The target was a DUF4479 domain-containing protein from Enterococcus faecium: MHKGSIFDKIRQENDRGGTEMIFAYNKEHVGDVLLVIVADDQGAENQVKRVGDVARVSLVEAPETVVAWNIFNASALLGDINGTGQVTLTDEQIEKANTAIK

The starting binder was a nanobody, numbered sequentially along its chain: QVQLQESGGGLVQAGGSLRLSCAGSGRTSSIDKMAWFRQAPGKEREFVSSIYLNFGIPVYRDSVKGRFTIARDNAANAVYLQMNSLKPEDTAVYYCAALDFRDDERYWGQGTQVTVSS

Here is the predicted structure of the unmutated complex.
């Protein structure tokens, strides 16, 4: 049975002017990279721009809309990240991640 | 370079099921997302479903939610699209796509035909 999509929650928060983020981490298969998902791109074409340890994933079509970030060397910035797959960060880790992507 | 090979298409009666597969080969270590698109004759290609490969997070177009399921096969570096309760409007060529997070290039397979008859 398909449960309600986590992207439904992101869409609802964006419609209200807020931002909901989903954090994903898989050190074994991806490396020390935190994926931060901020929008459902609905399969639209993406582009990636990297500066240092942060890569911005955005829609190609104008206006450029950010849909995700990759934060490389994530444990150096945030400390140990518990779990694999969709992960829950502490409030302190979230604040640090937000600062890095701004 | 990433090469994508779709399989599993065919002819099926309305209400039936098909399972599509997409296997990737080549430089796949930086592919973070794979997706299915479809294109019916005379129509634009449209998104069907995607999955963040190493995180298992699926996305579906609304019209296929509850009928289609995308999943990763970790051992085969592949994704599957299980299509249930098929309708004639699902008739299309289905394309597999992959997104490499190191660049903005999207890789495409050659497509597999799905035909749903009444």

The nanobody's CDR2 covered a largely hydrophobic patch around target A24, L35 and I37. CDR1 and the framework met the target loop around D41, while CDR3 lay against the following strand. All structures and outcomes here were computed, not measured. Each variant was compared with the template, the best design so far.

## Variant 1: Y52F/N54F

In CDR2, Y52 rested on target L35 and I37, while N54 touched target V30 and made a backbone hydrogen bond to N26. Swapping both for phenylalanine was predicted to diminish binding. No reliable pose emerged, leaving it unclear which lost polar group mattered.

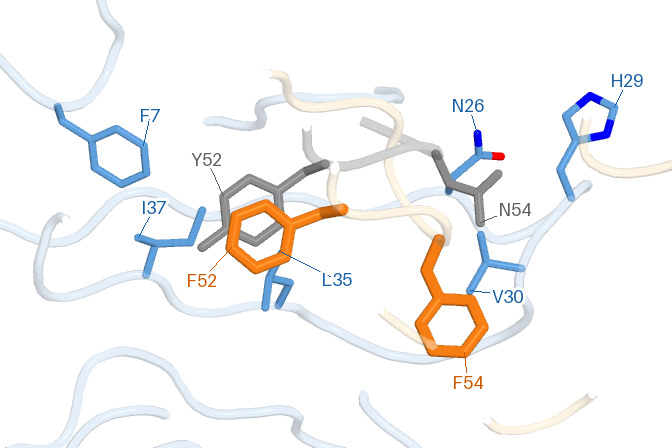
Y52F/N54F is shown near target N26, V30, L35 and I37, with old side chains gray, new ones orange and target residues blue. Dashes in these pictures mark polar contacts in a single prediction; the discussion ignores those that don't recur across predictions.

## Variant 2: K33L

K33 in CDR1 formed a salt bridge with target D41. Leucine was predicted to destabilize the complex. The binder could not be placed with confidence, plausibly because an uncharged side chain cannot pair with aspartate.

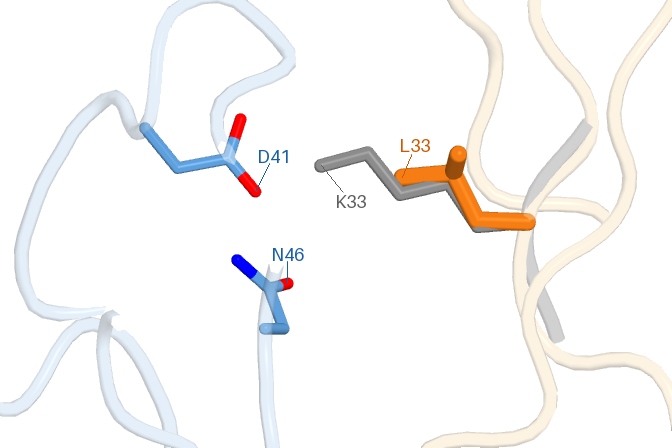
K33L is laid onto the template's pose beside target D41 and N46.

## Variant 3: F55L

F55 in CDR2 nestled among target A24, Y25, N26, L35 and G85. Leucine left predicted binding essentially unchanged. It kept target A24 and G85 and added Q86, so a smaller hydrophobic group apparently sufficed here. The template retained F55.

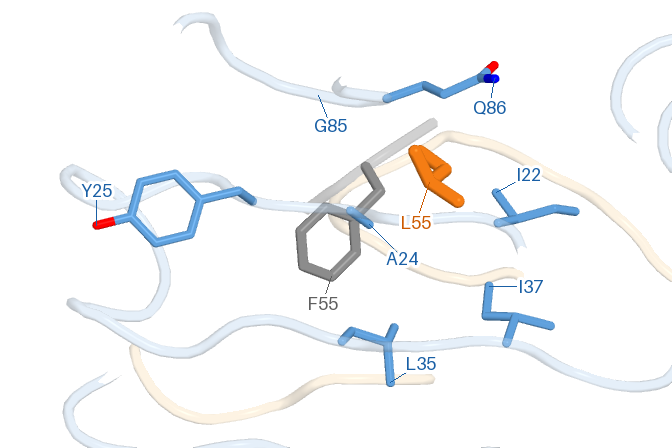
F55L appears among target A24, L35, G85 and Q86.

## Variant 4: D104E

D104 in CDR3 leaned on target Q47. The swap to glutamate was predicted to boost binding. E104 kept that contact and hydrogen-bonded to the backbone of target V48, probably helped by its extra methylene. Binder Y60 also gained a backbone hydrogen bond to target Q42. This variant became the template.

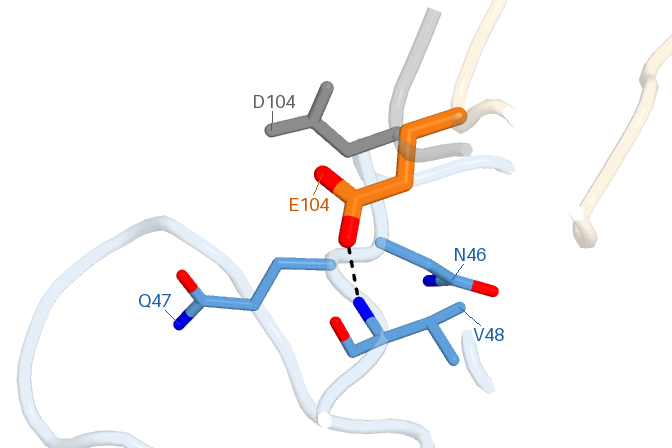
D104E is shown beside target N46, Q47 and V48.

## Variant 5: N54Y

Binder N54 contacted target N26 and V30. With tyrosine there, predicted stability held steady. Y54 added target H29 and preserved the backbone hydrogen bond to N26, which presumably did not require asparagine. The swap was not carried forward.

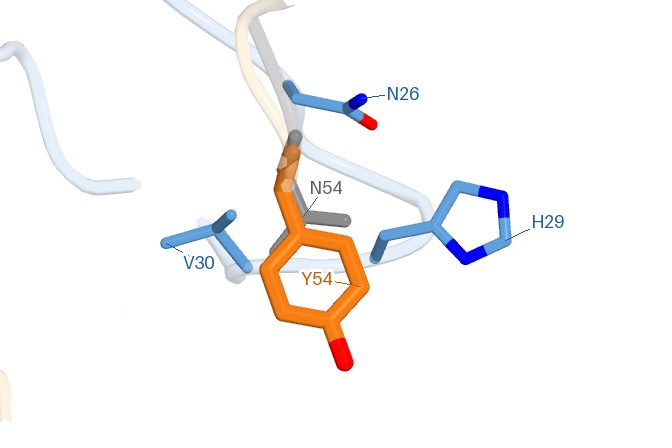
N54Y appears with target N26, H29 and V30.

## Variant 6: E104G

Binder E104 engaged target Q47 and the V48 backbone. Removing its side chain was predicted to diminish binding. Glycine only grazed V48, and the binder shifted, suggesting that glutamate had helped anchor CDR3.

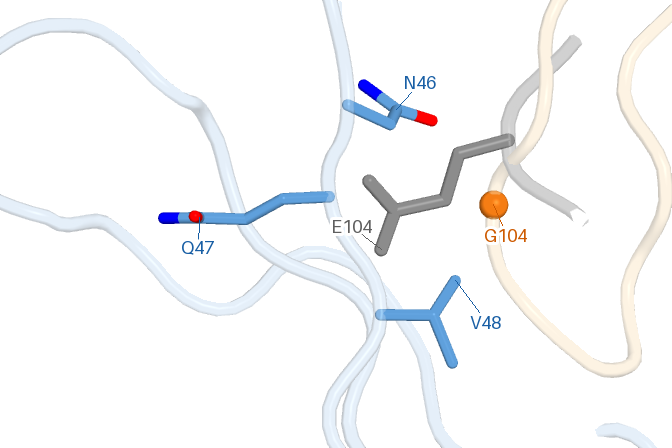
E104G is shown against target N46, Q47 and V48.

## Variant 7: I57R/R106T

I57 in CDR2 brushed target F7, I22, A24 and I37, while R106 in CDR3 hydrogen-bonded to the backbone of target G43 and A44. Together the swaps were predicted to destabilize the complex. The pose moved, and both new residues made only faint contact. Lost hydrogen bonds or a charge near hydrophobic residues could have been responsible.

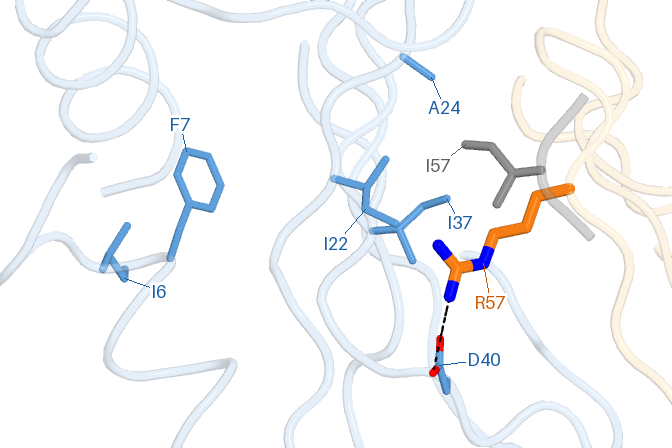
I57R appears near target F7, I22, A24 and I37.

## Variant 8: V59I/D100S

V59 in CDR2 touched target F7, whereas D100 in CDR3 had no consistent partner. This pair was predicted to boost binding greatly, and it became the template. I59 reached target D41 as well as F7, and S100 skimmed target V48. In the shifted pose, binder K33 gained a hydrogen bond to target N46. Fuller packing or one less negative charge near an acidic site may have helped, but neither swap was tested alone.

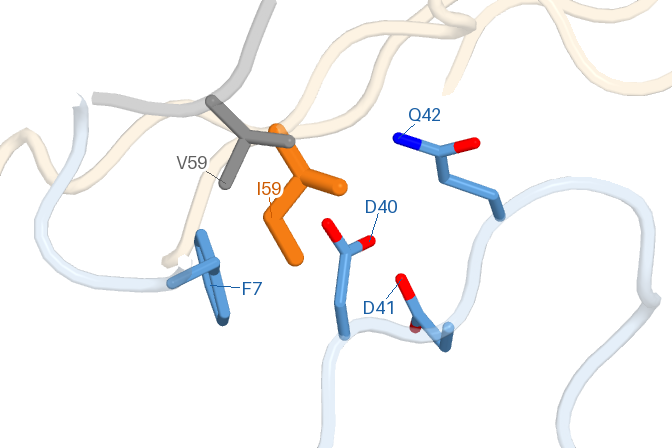
V59I is shown with target F7, D40 and D41.

## Variant 9: S50K/F55W

In CDR2, S50 lightly touched target D41, and F55 now lay on target A24, Y25, V30 and L35. The swaps were predicted to destabilize the complex severely. W55 kept the same partners, but the pose shifted, with K50 forming a salt bridge to D41 and binder K33 losing its own. The lysines may have competed, though tryptophan's bulk could also have contributed.

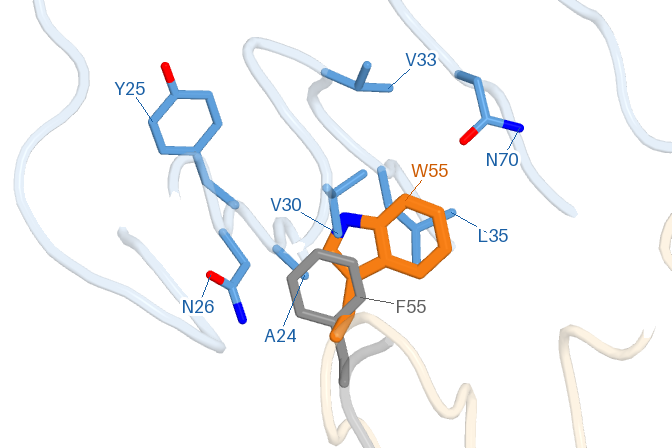
F55W appears among target A24, Y25, V30 and L35.

## Variant 10: Y52F/I59V

Binder Y52 covered target L35, I37 and A68, and binder I59 met target F7 and D41. Trimming both was predicted to diminish binding sharply. F52 retained its partners, while V59 merely grazed target D40. That pointed toward lost packing at position 59, without excluding a role for the tyrosine hydroxyl.

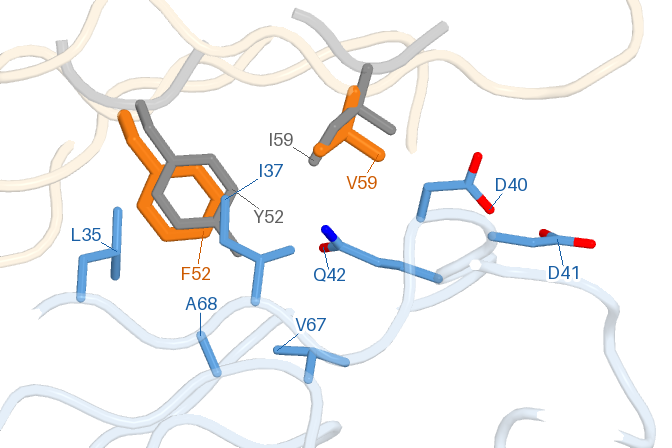
Y52F/I59V is shown near target L35, I37, D40 and D41.

## Variant 11: D32L/I59V

D32 in CDR1 scarcely reached target N70, while binder I59 contacted target F7 and D41. This combination was predicted to destabilize the complex. L32 found target V57, but V59 lost D41, and framework residues F37 and R45 let go of target E45. Those losses probably outweighed the added hydrophobic contact.

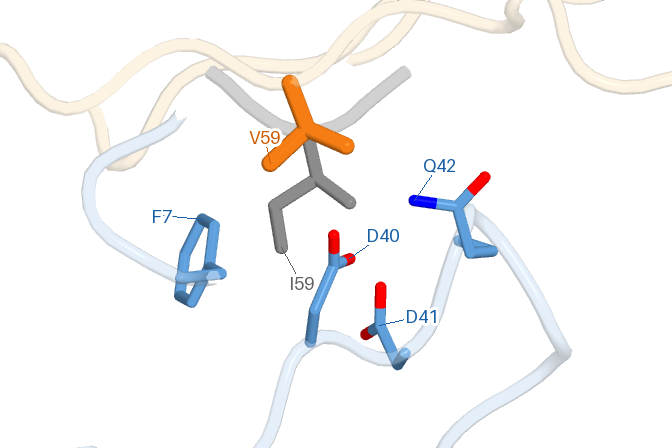
I59V appears beside target F7, D40 and D41.

## Variant 12: I59H/S100V

Binder I59 sat against target F7 and D41, and binder S100 skimmed target V48. The swaps were predicted to stabilize the complex, and both entered the template. H59 hydrogen-bonded to target D40, and binder S50 to target D41, while V100 had no lasting contact. Histidine's polar ring likely suited the acidic loop, although valine may have acted indirectly by shaping CDR3.

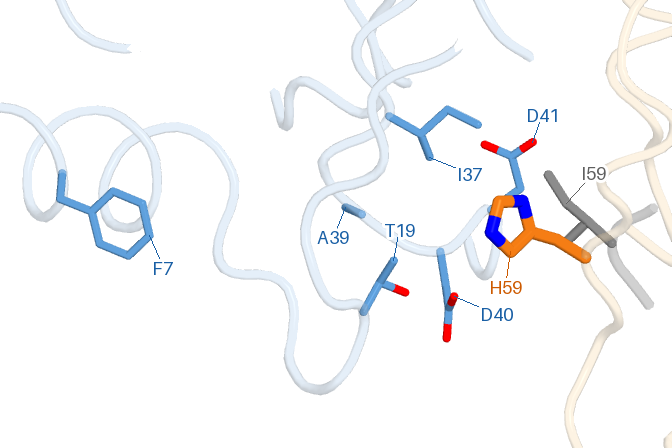
I59H is shown with target F7, D40 and D41.

## Variant 13: K33H/E104I

Binder K33 bonded to target D41 and N46. Binder E104 now stretched along target V48, K49 and R50, hydrogen-bonding to the R50 backbone. Replacing both was predicted to diminish binding drastically. No dependable pose remained, perhaps because two polar anchors had gone at once.

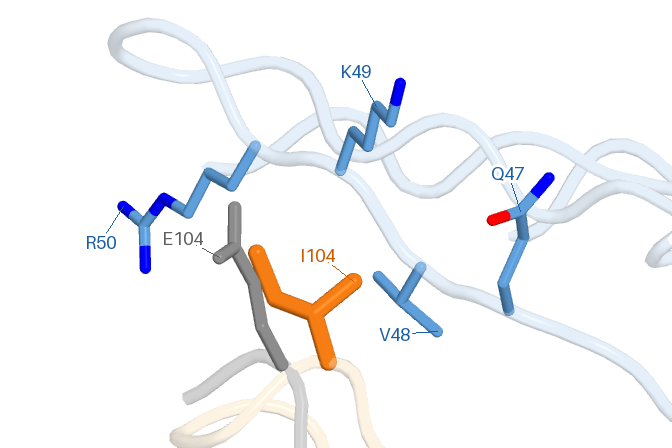
E104I is laid onto the template's pose by target V48, K49 and R50.

## Variant 14: E104Y

Here only binder E104, lying along target V48 to R50, was swapped. Tyrosine was predicted to destabilize the complex greatly. It contacted target Q47 and hydrogen-bonded to the V48 backbone, but the binder moved and its K33 lost target N46. The bulky ring apparently could not reproduce glutamate's fit beside basic K49 and R50.

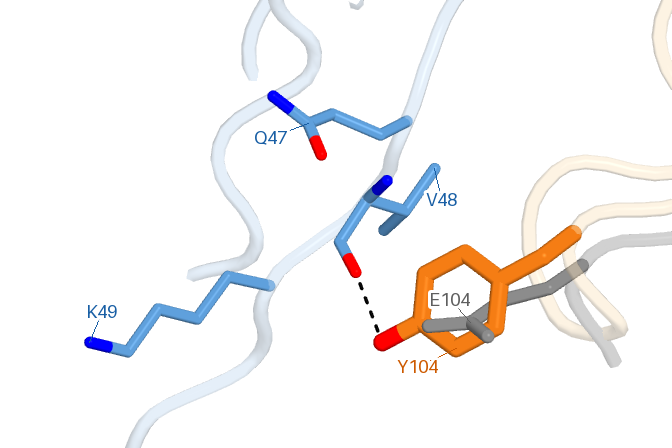
E104Y appears near target Q47, V48 and K49, with the old binder laid onto the new pose.

## Variant 15: F55L

In this template, binder F55 again touched target A24, Y25, N26, L35 and G85. Leucine was now predicted to diminish binding. It settled on target I6, A24 and Q86 as the pose shifted, and binder F37 lost target A44 and E45. The newer interface seemingly depended more on the aromatic ring than the original had.

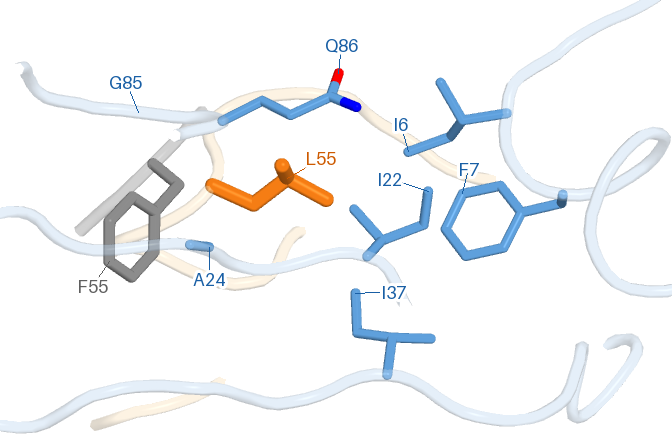
F55L is shown by target I6, A24 and Q86, with the old binder laid onto the new pose.

## Variant 16: Y52N/E104G

Binder Y52 rested on target L35, I37 and A68, while binder E104 held the target strand at V48 to R50. Shrinking both was predicted to destabilize the complex severely. The pose was too uncertain to interpret, but losing both hydrophobic cover and a backbone hydrogen bond was a plausible cause.

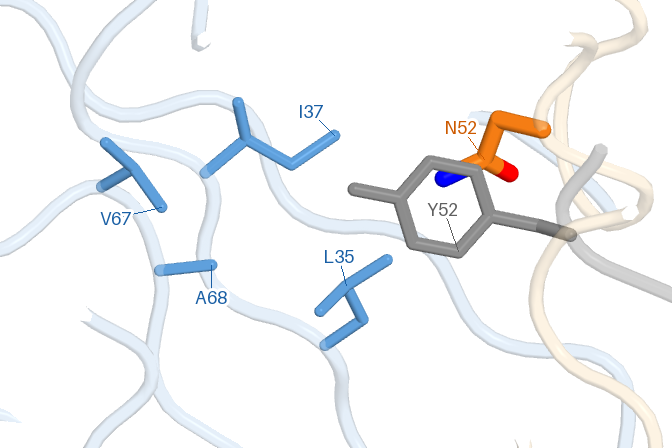
Y52N appears with target L35, I37 and A68.

## The final design

The best design overall was variant 12: QVQLQESGGGLVQAGGSLRLSCAGSGRTSSIDKMAWFRQAPGKEREFVSSIYLNFGIPHYRDSVKGRFTIARDNAANAVYLQMNSLKPEDTAVYYCAALVFRDEERYWGQGTQVTVSS

It carried V59H/D100V/D104E relative to the start, a combination predicted to boost binding greatly, and its interface was modelled with confidence.

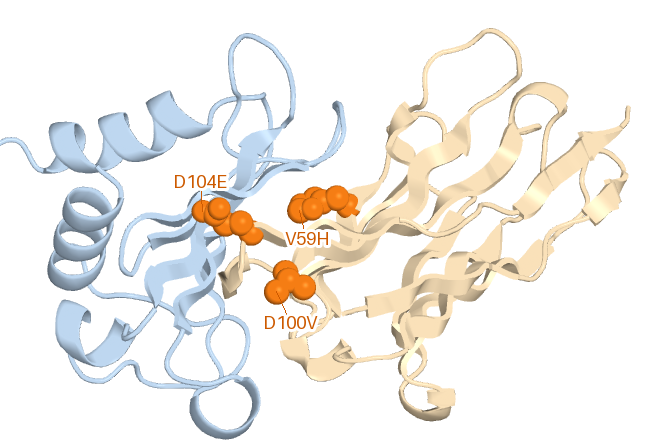
The whole final complex shows the target in pale blue and the binder in pale orange, with V59H/D100V/D104E as orange spheres.

## What the target wanted

The predictions favored aromatic residues at binder positions 52 and 55, over the hydrophobic patch around target L35. At the target's acidic loop they favored positive charges and hydrogen-bond donors: binder K33 and S50 facing D41, H59 facing D40, and R45 and R106 facing E45. Along the target's V48 to R50 strand they favored glutamate at binder position 104, the only gain traced to a single swap. Binder position 54 tolerated tyrosine without benefit.

The swaps to avoid were K33L, E104G, E104Y and, in the final interface, F55L. A second lysine near target D41, a return to valine at binder position 59 and replacements of binder Y52 or R106 also went with weaker predicted binding, though each was seen only alongside another swap.